Scientist: The surface this nanobody covers is a stretch of strands and adjoining loops on a DUF1425 domain-containing protein from Granulicella.

The target sequence is: MNRMRLLAGAGVVMVLAGVSGCRSPYVQADVKNASGATVNLVEVDYPSASFGVQSLAPGAEFHYRFKILGEGETQILWTDAAEKQHTVKGPSLHEGLQGPLMVTITGATATWETQLH

The starting nanobody is: EVQLVESGGGLVQAGESLRLSCAASGSISKYHTVGWYRQPPGKQREGVAAIFRGGGDIYAESVKGRFAISKANAKNTVYLQMNSLRPEDTAVYYCKVRAGGVRYWGQGTQVTVSS

Modelled complex:
């Protein structure tokens, strides 16, 4: 008498460990230099302020947290190793968004990735 | 709107100092960014120094240790102290601020450094 077929299709459901119950009220910004050379005079503009990074070595990251007050566009500026200035517009942000935001300098341009809620 | 007026440019010899001033029509304590840019002859405008409300004062590598940016909130004025000037520092120097998401530029002041 075959009483049970166990379907081995459940897989390992990874139970995510609960975060401490509270979401961060901030955007977690990460500025990454993937250009292969040092970049300088990094400025990140967001709706409520700006922050600066003097220098980012190849592969380096800079972490920053901010609140969004009001709404508006984002932008990154930097100076490359040849002393040429670059400007790349990022996403428009709205007041109250929170979560991760990454901007990666890839050469003469940069890419923005967000998971904001 | 914000108006910016630069002053303090001129002709100097290498090794001398100048102090640039940028008078703002609004309260600079509310500005998100205050800074100085320059445009050398025949080149694109480049950043020189900035103060960020979010943090992180920055300087171009070519001026670090020689130039100092500051602000006097009570005077609504941004300064650029330029010491040990070199012929390579010859440029039109522009004041820039960012307020309320908008970027404002001054008219520029000429700095000429002779050898």

How do they meet?

Colleague: The binder's CDR2 lies along target residues Ser50 to Gln54, CDR1 sits by target Ser48 to Ser50, and CDR3 faces the target's acidic Glu43 and Asp45. Numbering is sequential along each chain, with no antibody scheme. All structures and binding effects here come from computation rather than measurement.

Scientist: What happens with asparagine in place of His32, in CDR1?

Colleague: Predicted binding is unchanged, so the starting design remains the current lead. Asparagine keeps the hydrogen bond to the target's Ser48 backbone and the contact with Ala49. Packing against Ser48 goes, while binder Arg53 settles against target Ala49.

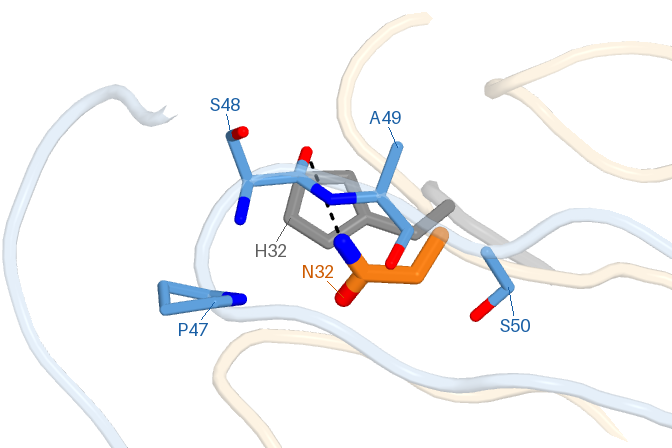
Asparagine (orange) in place of His32 (gray), with target Ser48 and Ala49 among the residues in blue. Here and below, any dashes link polar atoms that lie close in one sampled model; the discussion ignores those that don't recur across predictions.

Scientist: And arginine in place of Ile58, in CDR2?

Colleague: The calculation strongly disfavors it. Isoleucine nestles against target Leu41, Gly52, Val53 and Gln54, whereas the mutant has no reliable bound arrangement. A long, charged side chain probably suits that partly nonpolar patch poorly.

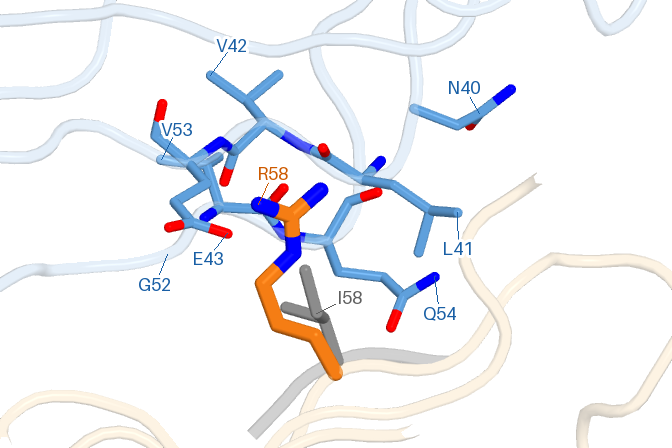
Arginine in place of Ile58, overlaid on the earlier pose near target Leu41 and Val53.

Scientist: What about lysine in place of Arg98, in CDR3?

Colleague: Predicted binding is greatly reduced. Arginine forms a salt bridge with target Asp45 and hydrogen bonds to Ser50 and the backbones of Tyr46 and Ala49. The lysine mutant cannot be placed confidently, suggesting that charge alone cannot substitute for arginine's branched array of donors.

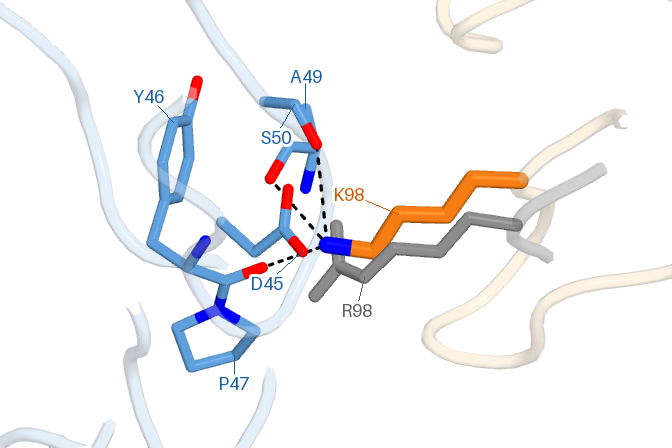
Lysine in place of Arg98, beside target Asp45, Tyr46, Ala49 and Ser50.

Scientist: And serine in place of Arg98?

Colleague: This mutant underperforms in silico, and its placement is uncertain. Serine is presumably too short to span arginine's network, though the contacts don't explain why it loses less than lysine.

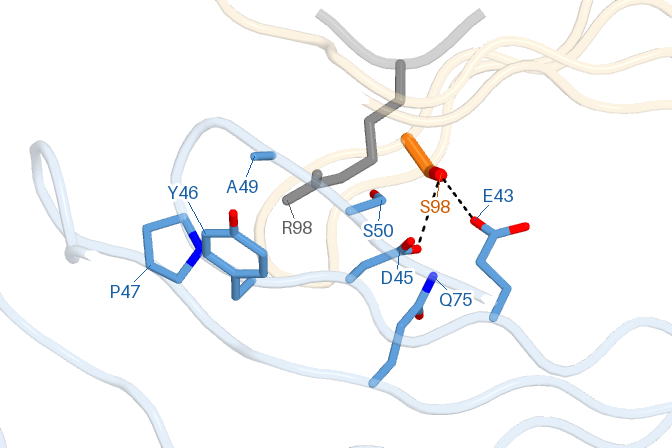
Serine in place of Arg98, near target Asp45 and Ser50.

Scientist: How does aspartate in place of Ile58 fare?

Colleague: It is expected to hurt. No dependable complex emerges, perhaps because a carboxylate is costly to bury where isoleucine meets target Leu41 and Val53.

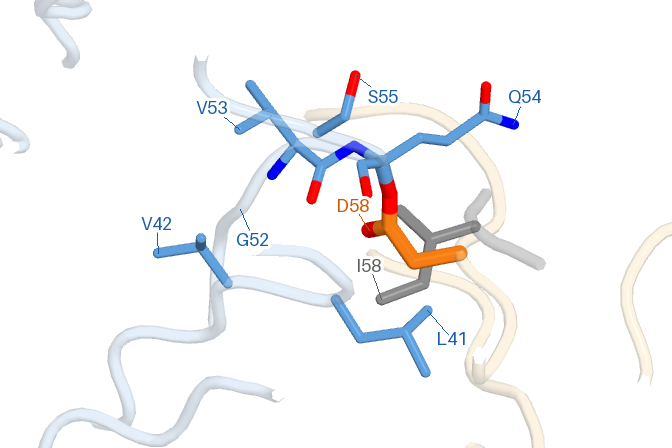
Aspartate in place of Ile58, near target Leu41, Val53 and Gln54.

Scientist: What does histidine in place of Arg103 do in CDR3?

Colleague: It performs about equally in silico and is not kept. The salt bridge to target Asp45 gives way to hydrogen bonds with Asp45 and Gln75, apparently an even trade.

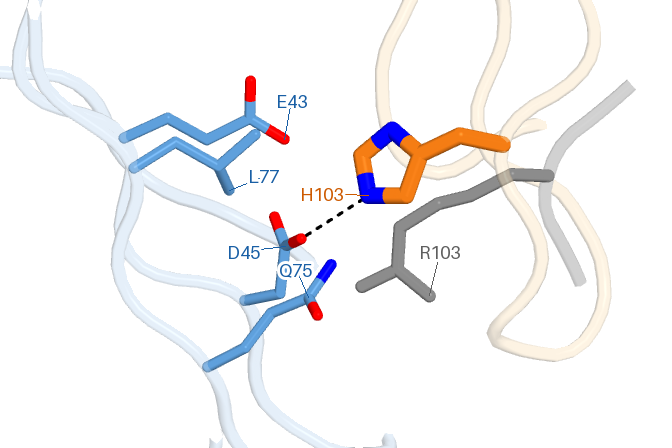
Histidine in place of Arg103, beside target Asp45 and Gln75.

Scientist: And proline in place of Arg103?

Colleague: Predicted binding is reduced, with no trustworthy bound model. Proline cannot donate a hydrogen bond to target Asp45 as arginine and histidine do, and it may also strain the loop.

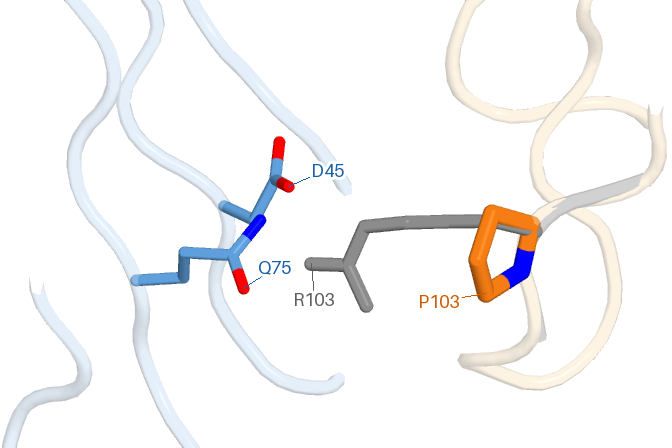
Proline in place of Arg103, overlaid on the earlier pose near target Asp45 and Gln75.

Scientist: What about phenylalanine in place of Ile58?

Colleague: It underperforms badly in silico. Isoleucine's fit against target Leu41 and Val53 gives way to an unresolved binding mode. Being hydrophobic seems insufficient here, and the ring may be too bulky.

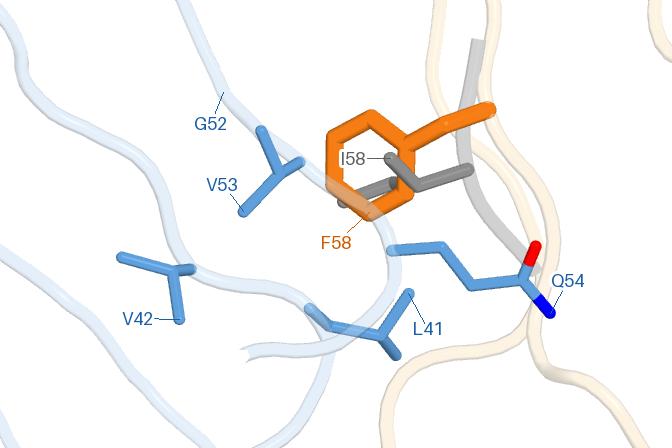
Phenylalanine in place of Ile58, near target Leu41, Gly52 and Val53.

Scientist: What happens with asparagine in place of Gly54, in CDR2?

Colleague: Predicted binding is greatly improved, and this mutant becomes the current lead. Glycine makes backbone hydrogen bonds with target Ser50 and Tyr64. Asparagine instead rests against target Phe51 and Tyr64 and bonds to the Gly52 backbone, plausibly filling unused space while satisfying the strand's polar groups.

Elsewhere, binder His32 loses its contacts, but Thr33 gains packing against target Ser50. In the framework, binder Gly47 gains a backbone hydrogen bond to target Gln85, and binder Glu61 meets target Asn40.

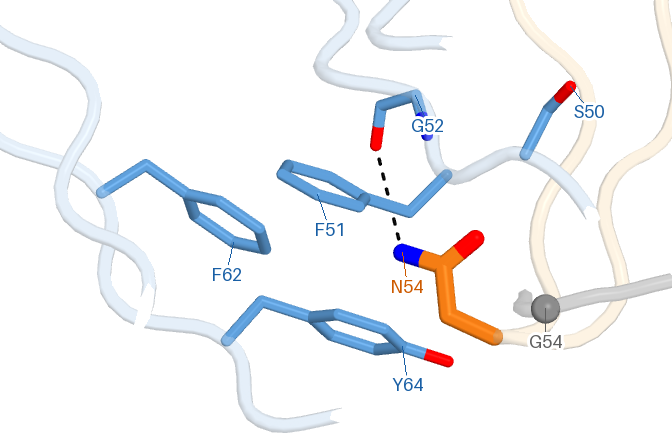
Asparagine in place of Gly54, beside target Phe51, Gly52 and Tyr64.

Scientist: Next door, what about threonine in place of Arg53?

Colleague: That is expected to hurt considerably. Arginine only grazes target Tyr46, Ala49, Ser50 and Tyr64, while threonine sits against Ala49. Binder Arg103 gains a hydrogen bond to target Gln75, but the framework contacts with target Gln85 and Asn40 vanish, so the cost may lie in a shift of the whole binder.

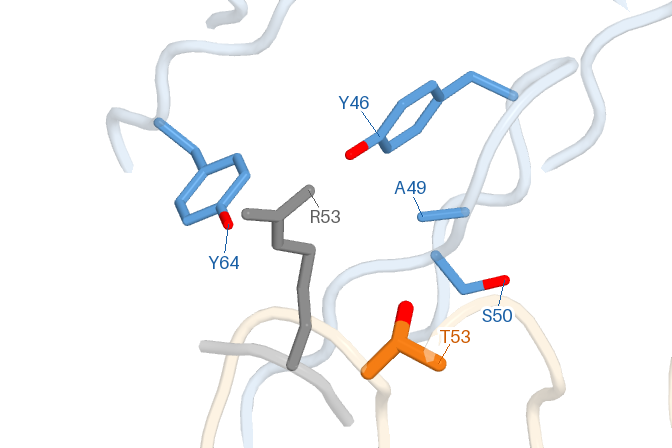
Threonine in place of Arg53, near target Tyr46, Ala49, Ser50 and Tyr64.

Scientist: And asparagine in place of Gly56, also in CDR2?

Colleague: The calculation favors it, so the current lead now carries Asn54 and Asn56. Glycine has no stable contact, whereas asparagine hydrogen-bonds to the backbone of target Gly52, against which binder Ile58 also gains packing. In exchange, binder Asn54 lets go of target Phe51 and Gly52, and binder Lys96 loses its salt bridge to target Glu43.

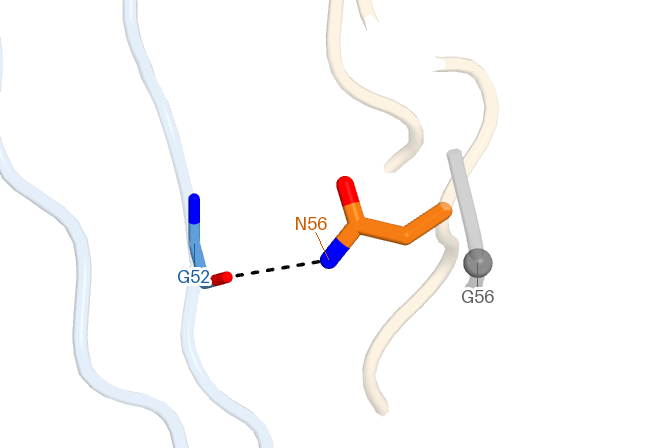
Asparagine in place of Gly56, beside target Gly52.

Scientist: How does asparagine in place of His32 behave in this background?

Colleague: Predicted binding is essentially unchanged, and histidine stays. Neither side chain has a lasting contact with the target now.

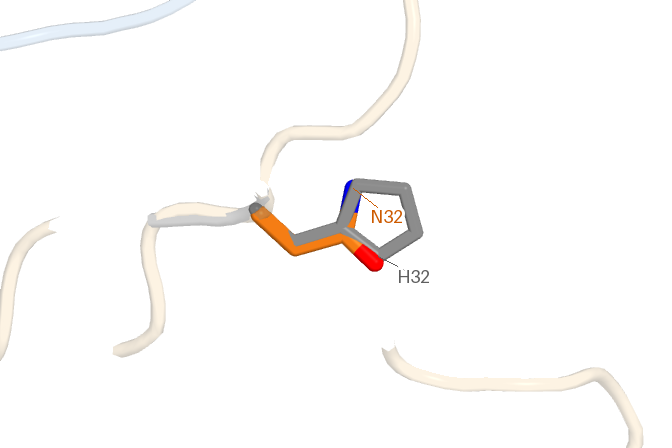
Asparagine in place of His32, with no target residue close enough to draw.

Scientist: What about aspartate in place of Phe52, in CDR2?

Colleague: This replacement is heavily disfavored by the calculation. The ring covers target Glu43, Ser50, Phe51 and Gly52, and without it no convincing complex forms. Aspartate probably sacrifices that broad packing while bringing a like charge near Glu43.

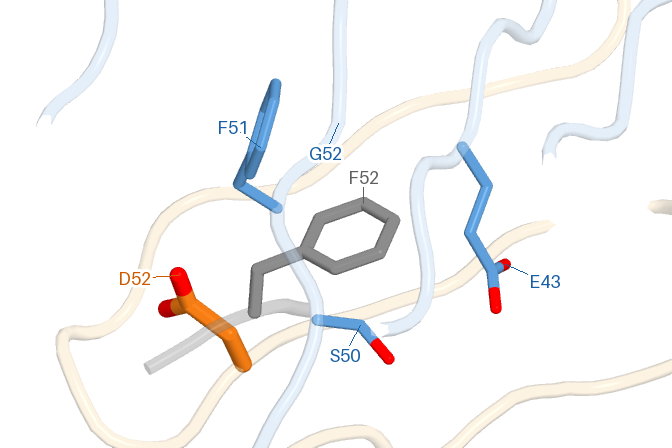
Aspartate in place of Phe52, overlaid on the earlier pose near target Glu43 and Phe51.

Scientist: And leucine in place of Asn56?

Colleague: The mutant underperforms the current lead in silico. Leucine's side chain cannot hydrogen-bond and merely brushes target Gly52. Packing also disappears between binder Ile58 and target Gly52, and between binder Lys64 and target Gln54.

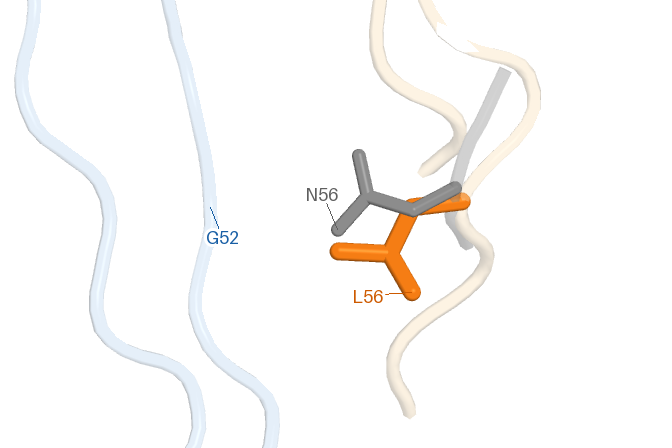
Leucine in place of Asn56, near target Gly52.

Scientist: How about tyrosine in place of Ile58?

Colleague: Predicted binding is sharply reduced, and the binder's position is in doubt. As with phenylalanine, a ring seems too large for isoleucine's niche by target Leu41 and Val53.

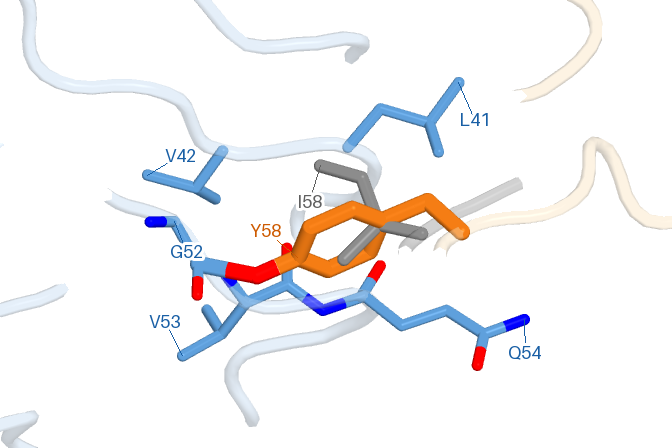
Tyrosine in place of Ile58, overlaid on the earlier pose near target Leu41 and Val53.

Scientist: What does asparagine in place of Tyr59 do in CDR2?

Colleague: The calculation disfavors it by a wide margin. Its backbone hydrogen bond to target Gln54 survives, and binder Arg53 and Asn54 gain contacts along target Ser50 to Gly52. However, binder Gly47, Ile58 and Glu61 lose touch with target Gln85, Gly52 and Asn40, respectively. The ring may help position this side of the nanobody.

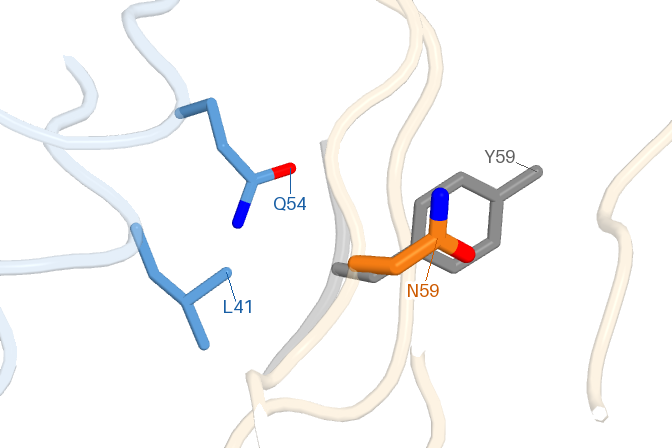
Asparagine in place of Tyr59, near target Leu41 and Gln54.

Scientist: And serine in place of Asn56?

Colleague: It is expected to make little difference, so asparagine stays. Serine loses the bond to target Gly52 and makes no persistent contact, so that bond alone cannot explain asparagine's advantage over glycine. A small polar side chain may simply suit this loop.

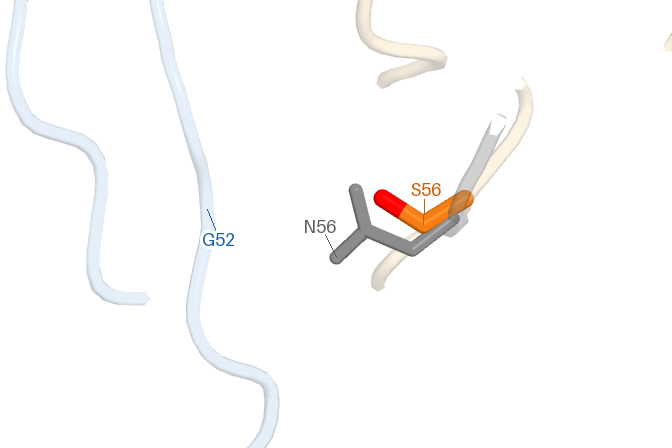
Serine in place of Asn56, near target Gly52.

Scientist: What about glutamate in place of Thr33, in CDR1?

Colleague: Predicted binding is much reduced. Threonine hydrogen-bonds to and presses against target Ser50, which glutamate hardly touches. Binder Asn54 and Lys96 recover their earlier contacts, but binder Ile58 and Lys64 lose packing with target Gly52 and Gln54. Glutamate may be too long, or unwelcome near an acidic surface.

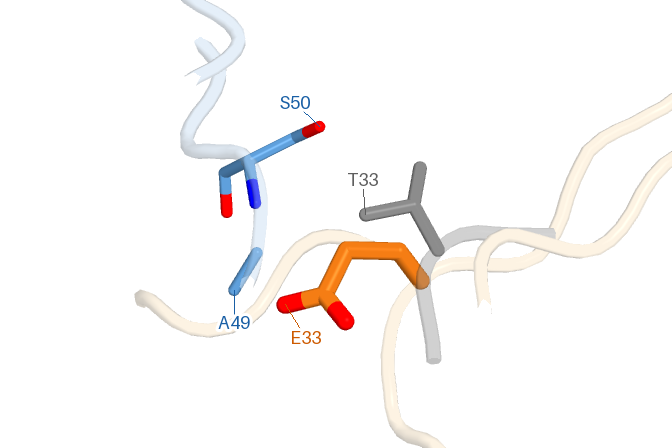
Glutamate in place of Thr33, near target Ala49 and Ser50.

Scientist: Which design comes out best overall?

Colleague: The one with asparagine in place of both Gly54 and Gly56. It far outperforms the start in silico, and its interface is predicted with confidence.

Its sequence is: EVQLVESGGGLVQAGESLRLSCAASGSISKYHTVGWYRQPPGKQREGVAAIFRNGNDIYAESVKGRFAISKANAKNTVYLQMNSLRPEDTAVYYCKVRAGGVRYWGQGTQVTVSS

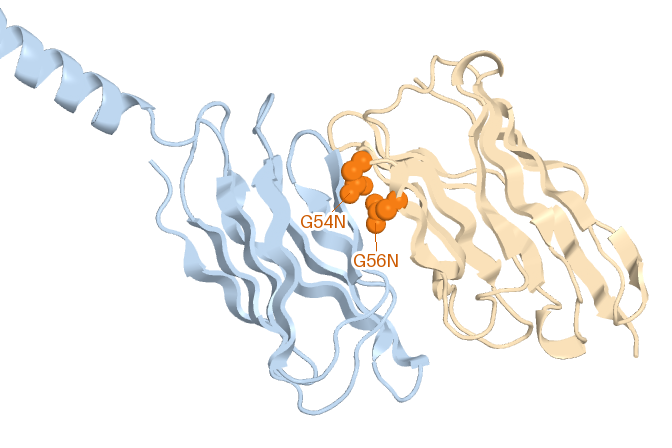
The final complex, with the target pale blue, the binder pale orange, and the Asn54 and Asn56 side chains as orange spheres.

Scientist: So what does this target want from a binder?

Colleague: The predictions favor binder Arg98 for the network around target Asp45, and a hydrogen-bond donor, arginine or histidine, at binder position 103. Along the target strand from Ser50 to Val53, they favor the binder's small polar Thr33, aromatic Phe52 and compact, nonpolar Ile58, with asparagine at 54 and asparagine or serine at 56. They also favor keeping binder Arg53 and Tyr59, whose side chains may support framework contacts indirectly.

On the binder, they disfavor charges or rings at 58, acids at 33 and 52, lysine or serine at 98, leucine at 56 and proline at 103.